Student: A tyrosine stands out at this site, at one end of a stretch of strand with helix residues nearby. The target is a thioesterase domain-containing protein from Pseudomonadota, and the design is a 93-residue minibinder.

Target sequence: MNPTVHTLDIESRWRDMDAFNHVNNASYLGYIEEARVRWFKSLSSDWAGETSAPVMASVTVNYRRPAHWPETLRIELFAERVGGKSLTLGHRILSAADPSIVYCDGHTVLVWIERSGQSVPLPDNVRAACGG

Starting binder: GRKFTRLDVLSLTIDFPPTADGNTIVTVTVRIRLSNDDDDDLVEEVEFTKTMILKPDGSVENNRPYYDDEKGFAVRVPHVAPGFSDFEVSLLN

Folding the sequences together gives this model.
Amino acid sequence: MNPTVHTLDIESRWRDMDAFNHVNNASYLGYIEEARVRWFKSLSSDWAGETSAPVMASVTVNYRRPAHWPETLRIELFAERVGGKSLTLGHRILSAADPSIVYCDGHTVLVWIERSGQSVPLPDNVRAACGG
Amino acid sequence: GRKFTRLDVLSLTIDFPPTADGNTIVTVTVRIRLSNDDDDDLVEEVEFTKTMILKPDGSVENNRPYYDDEKGFAVRVPHVAPGFSDFEVSLLN
């Protein structure tokens, strides 16, 4: 019951493959990151966080089955937990051609940090995008 | 022959706990499944954890490859950066 906050379709790249034409396990992190950055950019023209920025405190990926090239991957992001200073952002990577095929799922914990290193509340636009 | 002939990565977790001195302690945890194509009963799940220190200048401490000669696999972390870590797990031999 976690609402999707962002969906990105992205083409797998040959450079992301291992010798068996399977997406390298680390490459999934890159696809997840791309979707996350594009979501933040869509919420504000000042998404780069001049006064504060989201810092990754944790990421978990569960590998369900290998993805390959060529393929259009669908990255879905959803808000699993909205804290005062942190956001747990769930992810799912699917085949865009057949969304019943799940390649991986998991979550990323983000904490908003100001330049001093101190954690700060979530930006209003991020909180609003996650339903408040 | 080798005890395990197949390796599947089941999950990856990377944690970046804060430290007071500006370093980042990066902990990579991998769950893997080792199996043998010729013996369906020979299956083992292994959880491997590696802790590294990412310094403010971008240099990394304790990123040497790990080798498990008994079970026949290696874990390498070729690249570590703020909020990101590259990762390789492979069978030995």

How do they meet?

Tutor: All the structures and binding effects here are inferred by computation, not observed. Your tyrosine is the target's Tyr63. The binder's first strand pairs with the target's strand, with backbone hydrogen bonds from Leu10, Leu12, Ile14 and Phe16 to the target's Tyr63, Val61, Val59 and Ala57, respectively. From the binder's eighth strand, Phe87 rests on Ala26 in a target helix.

Student: Taking that as the current lead, is the binder worse after the mutation L12H?

Tutor: Yes, it is predicted to bind worse. Leu12 lies against the target's Leu29 and Tyr63. Histidine keeps the backbone pairing, packs against Val61 and Tyr63 and hydrogen-bonds to the tyrosine, but loses Leu29. A polar ring probably suits this greasy patch poorly.

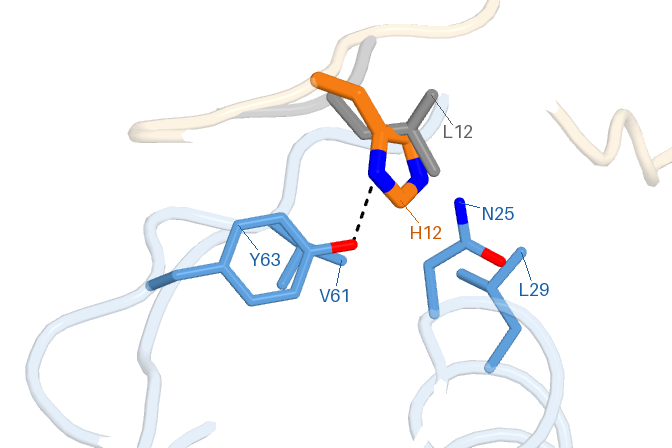
L12H, with the old side chain gray, the new one orange, and target residues Asn25, Leu29, Val61 and Tyr63 blue. Each close-up shows one of several predicted models, with close polar atoms joined by dashes; the text counts only contacts that most of the models share.

Student: What's the binding outcome of F84R?

Tutor: A predicted improvement, so this variant becomes the current lead. Phe84, on the binder's eighth strand, only grazes the target's Leu29, and arginine makes no consistent contact in this model. The contacts don't explain the gain.

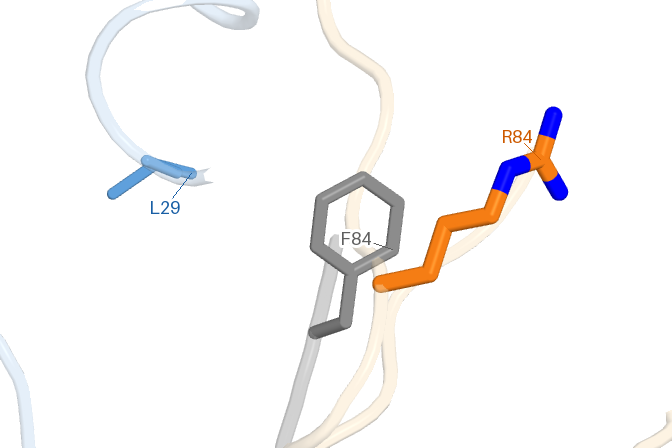
F84R beside the target's Leu29.

Student: Would V9W with G83Y bind weaker than the current lead, or stronger?

Tutor: Much weaker, the prediction says. In the first strand, Val9 rests on the target's Tyr63, and tryptophan reaches Asn25 too. The binder's loop residue 83 skims the target's Glu33, and as tyrosine Arg36 as well. Contacts also appear elsewhere, so they don't account for the drop, and neither mutation can be singled out.

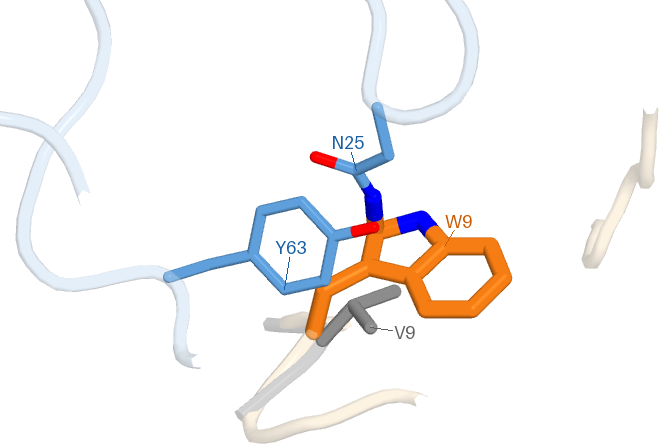
V9W with the target's Asn25 and Tyr63.

Student: Is the variant with S11M and S85Y worth pursuing for binding?

Tutor: No, its predicted binding is far worse. The binder's Ser11 lightly brushes the target's Val61, Asn62 and Tyr63, and its Ser85 the target's Ala26 and Leu29. With both enlarged, the binder cannot be placed reliably. Crowding at either position is a possible cause.

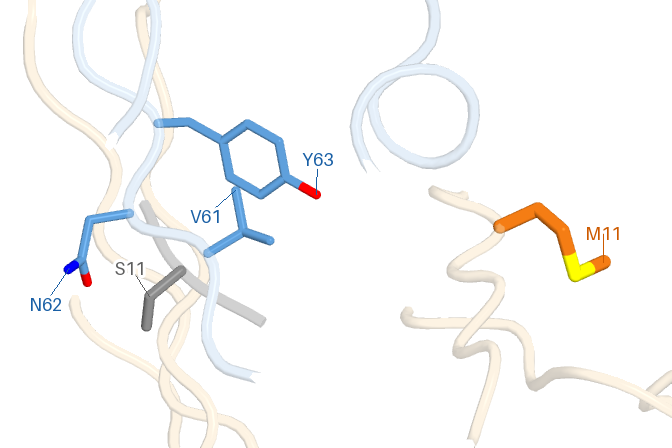
S11M laid onto the earlier design's pose, with the target's Val61, Asn62 and Tyr63.

Student: Is the binder worse after L12V and P17L?

Tutor: No, it is predicted to bind better, and both join F84R in the current lead. Val12 trades the target's Leu29 for packing against Val61, keeping Tyr63. Binder position 17 loses a faint touch on the target's Ala57, while binder Asp15 gains a hydrogen bond to the target's Ser58. Valine favors strands and proline tends to disrupt them, so either mutation could help.

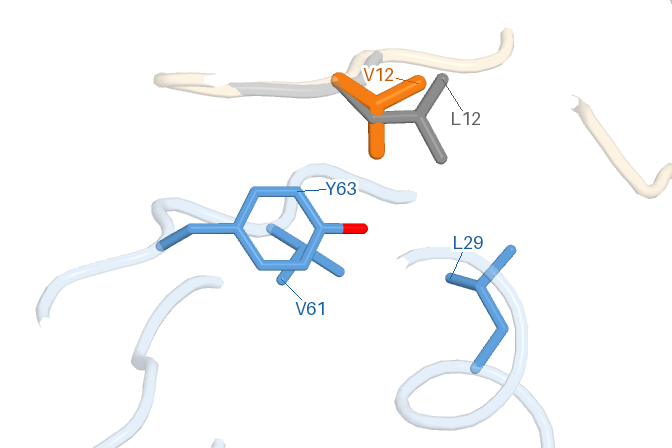
L12V with the target's Leu29, Val61 and Tyr63.

Student: What comes of V9Y with G83Y?

Tutor: A reduction in predicted binding. Tyr9 covers the target's Asn25 and Tyr63, as valine does. Tyr83 settles against the target's Val55 and Met56, where glycine hardly reaches Met56. However, the binder's Val12 and Phe16 lose packing on the target's Val61 and Ala57, so the added bulk may unsettle the paired strand.

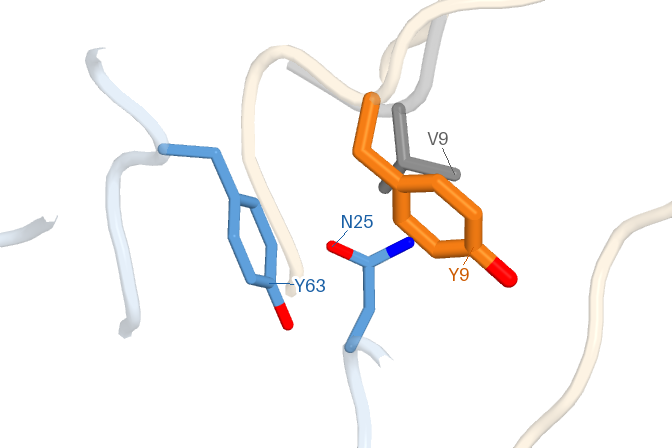
V9Y with the target's Asn25 and Tyr63.

Student: Would F16I with F87Y bind weaker or stronger?

Tutor: Weaker is the expectation. Ile16 keeps its backbone bond but loses phenylalanine's packing on the target's Met56 and Ala57. Tyr87 holds on to the target's Asn25 and Ala26 and adds packing and a hydrogen bond with Tyr63. Either mutation could carry the cost.

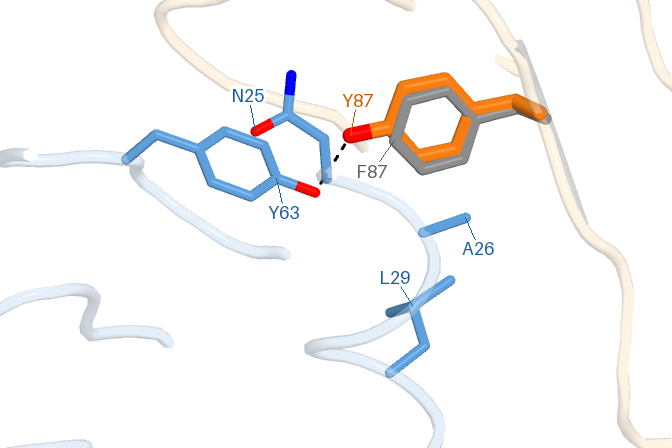
F87Y with the target's Asn25, Ala26, Leu29 and Tyr63.

Student: Is L10I with F16V worth pursuing?

Tutor: Not for binding, which is predicted to stay about the same. Position 10 bonds to the target's Tyr63 through its backbone either way. Val16 loses the same packing as Ile16, which hints that F87Y hurts the previous variant, though nothing isolates it.

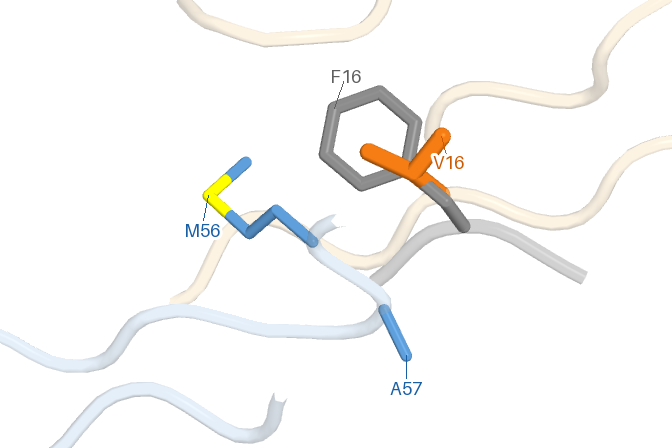
F16V with the target's Met56 and Ala57.

Student: Is the binder worse after S11A and F16W?

Tutor: No, its modelled binding is about the same. Ala11 gives up serine's packing on the target's Asn62. Trp16 keeps the target's Met56 and leans on Ser58 and Val59 instead of Ala57, with the backbone bond intact. The current lead stays.

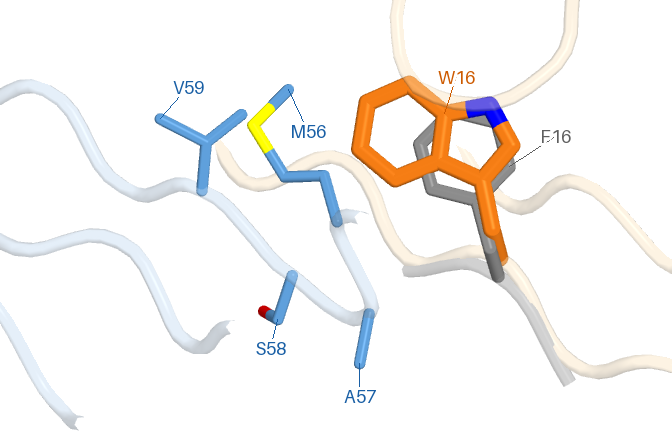
F16W with the target's Met56, Ala57, Ser58 and Val59.

Student: What's the binding outcome of F48V with S85V?

Tutor: A computed improvement, and both are carried into the current lead. Position 48, on the binder's third strand, has no lasting target contact before or after, and position 85 still only grazes the target's Leu29. The contacts offer no explanation, though an effect on the binder's own sheet is conceivable.

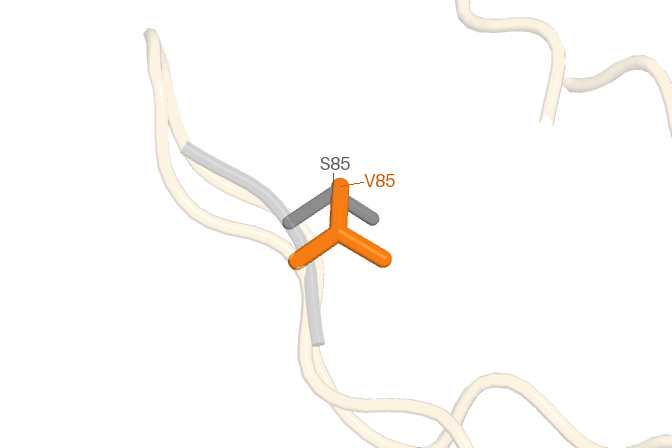
S85V, with no target residue close enough to be drawn.

Student: Would F16W alone bind weaker than this lead, or stronger?

Tutor: Probably neither; the predictions are roughly equal. Tryptophan again swaps packing on the target's Ala57 for Ser58 and Val59, and binder Ile14 adds a backbone hydrogen bond to Ser58. There seems to be room for a larger ring but no reward, so phenylalanine stays.

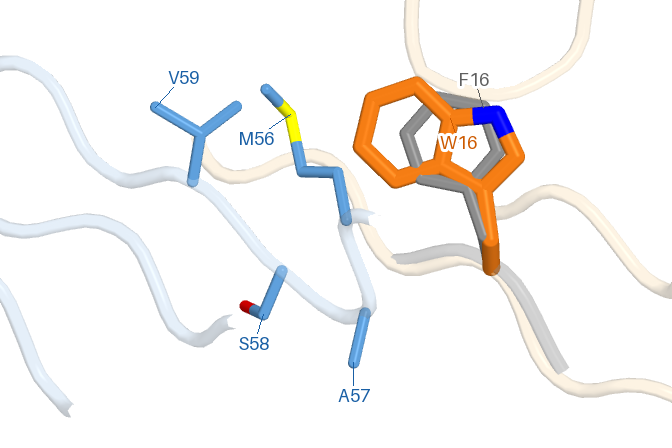
F16W alone, with the target's Met56, Ala57, Ser58 and Val59.

Student: Is R84A with F87L worth pursuing?

Tutor: No, it is expected to bind far worse. In the current lead, Arg84 now forms a salt bridge with the target's Glu33, and Phe87 lies on the target's Asn25 and Ala26. Without the charge and the ring, no trustworthy placement emerges. That suggests the grip on the helical side matters, without separating the two mutations.

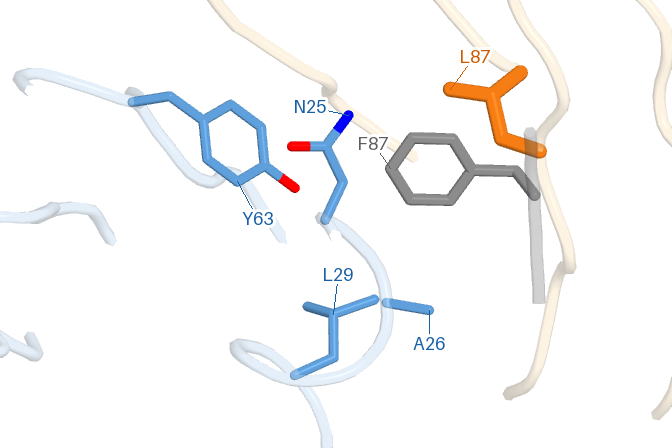
F87L with the target's Asn25, Ala26, Leu29 and Tyr63.

Student: Is the binder worse after I14M?

Tutor: Yes, its computed binding is worse. Met14 keeps isoleucine's backbone bond and packing with the target's Val59, reaches Leu29 and adds a backbone hydrogen bond to Ser58. The contacts don't explain the loss. Perhaps branched isoleucine steadies the strand better than flexible methionine.

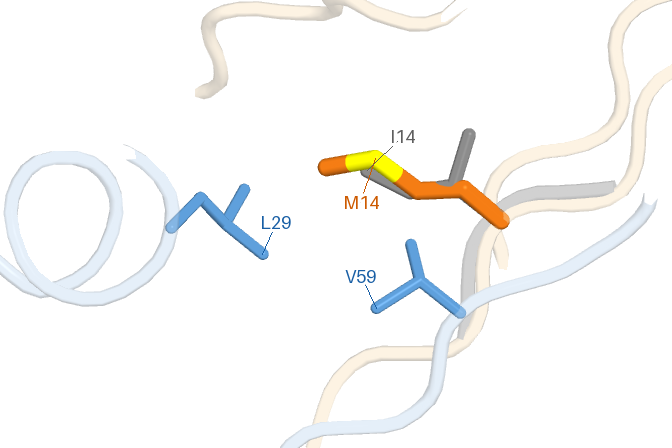
I14M with the target's Leu29 and Val59.

Student: What does V12N do to binding?

Tutor: It brings a large predicted reduction. Val12 nestles against the target's Val61 and Tyr63, whereas the asparagine variant has no dependable bound arrangement. As with histidine, the likely cost is taking a polar group out of water and setting it against a mostly nonpolar surface.

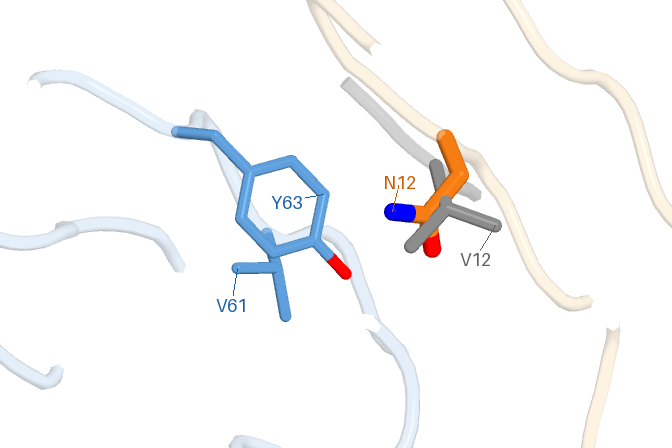
V12N laid onto the earlier design's pose, with the target's Val61 and Tyr63.

Student: Would the F16R variant bind weaker or stronger?

Tutor: Far weaker, by prediction. Arg16 retains the backbone bond and the target's Met56 but loses packing on Ala57, and binder Arg84 loses its salt bridge. Since valine sheds more packing here without evident harm, arginine's charge is a likelier cause than the missing ring.

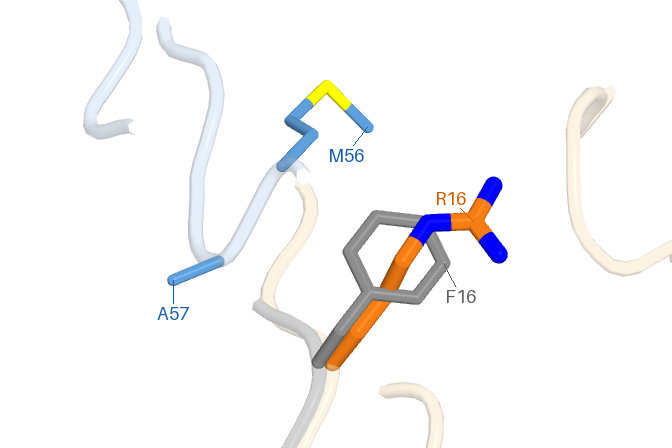
F16R with the target's Met56 and Ala57.

Student: Is F16L with F87L worth pursuing?

Tutor: No, modelled binding is far worse. Leu16 keeps packing on the target's Met56 but not Ala57, and Leu87 lets go of the target's Asn25 and Ala26. The binder's Val9 and Val12 each lose some packing, and the salt bridge disappears. Both variants containing F87L fare very poorly, which casts suspicion on it, although each has a second mutation.

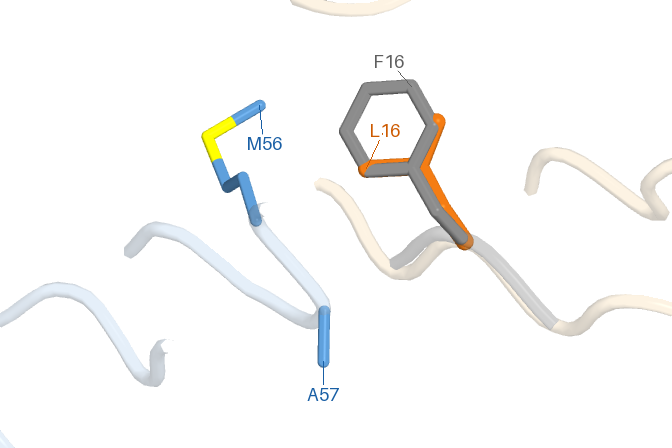
F16L with the target's Met56 and Ala57.

Student: Is the binder worse after D15S?

Tutor: No, it is predicted to bind about the same. Asp15 hydrogen-bonds to the target's Ser58, while serine only skims Ala57 and Ser58, and binder Phe16 slips off Ala57. That hydrogen bond appears dispensable, but the current lead is unchanged.

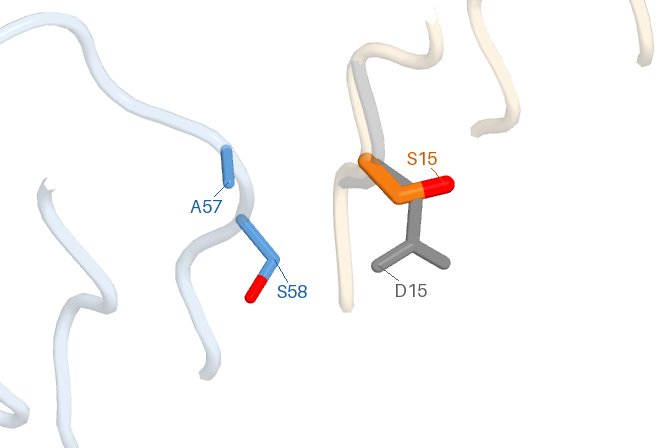
D15S with the target's Ala57 and Ser58.

Student: What's the binding outcome of V12F with F87I?

Tutor: A large reduction in computed binding. Phe12 adds the target's Asn25 and Leu29 to valine's contacts, but Ile87 loses the target's Ala26 and scarcely meets Asn25, which binder Val9 also stops packing against. A ring at 12 apparently cannot stand in for the one at 87, and may itself crowd the site.

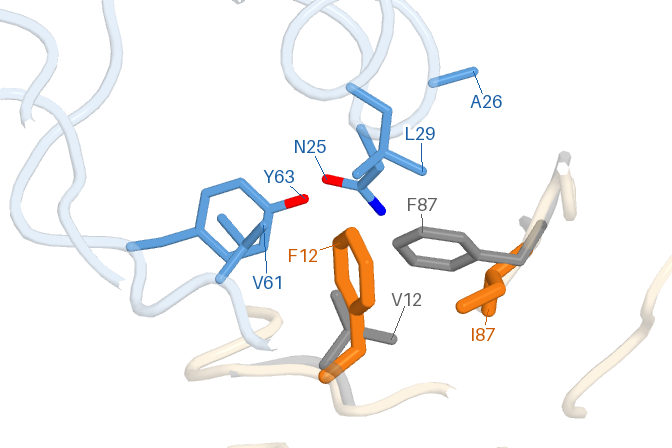
V12F and F87I with the target's Asn25, Ala26, Leu29, Val61 and Tyr63.

Student: Which design ranks best overall?

Tutor: The one carrying L12V, P17L, F48V, F84R and S85V. It is predicted to bind far better than the start, and its interface is modelled with confidence.

Its sequence is: GRKFTRLDVLSVTIDFLPTADGNTIVTVTVRIRLSNDDDDDLVEEVEVTKTMILKPDGSVENNRPYYDDEKGFAVRVPHVAPGRVDFEVSLLN

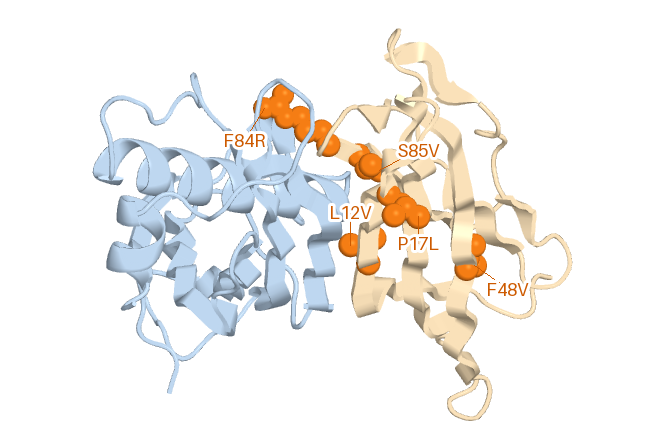
The whole final complex, with the target pale blue, the binder pale orange and side chains that differ from the start as orange spheres.

Student: So what does this target want from a binder?

Tutor: The predictions favor a strand whose positions 10, 12, 14 and 16 pair with the target's backbone from Tyr63 to Ala57. Along it, they favor compact, branched, nonpolar side chains: valine at 9 and 12 beside the target's Tyr63, and isoleucine at 14 on its Val59. Position 16 accepts phenylalanine, tryptophan or, alongside L10I, valine, and 11 and 15 seem to tolerate small replacements. On the helical side, they favor Phe87 against the target's Asn25 and Ala26, and Arg84 within reach of its Glu33.

They argue against polar residues at 12, methionine at 14 and arginine at 16. Less certainly, because those mutations come in pairs, they also discourage replacing Phe87, putting large rings at 9 and 83, or making both 11 and 85 bulky. Extra contacts alone do not ensure better predicted binding.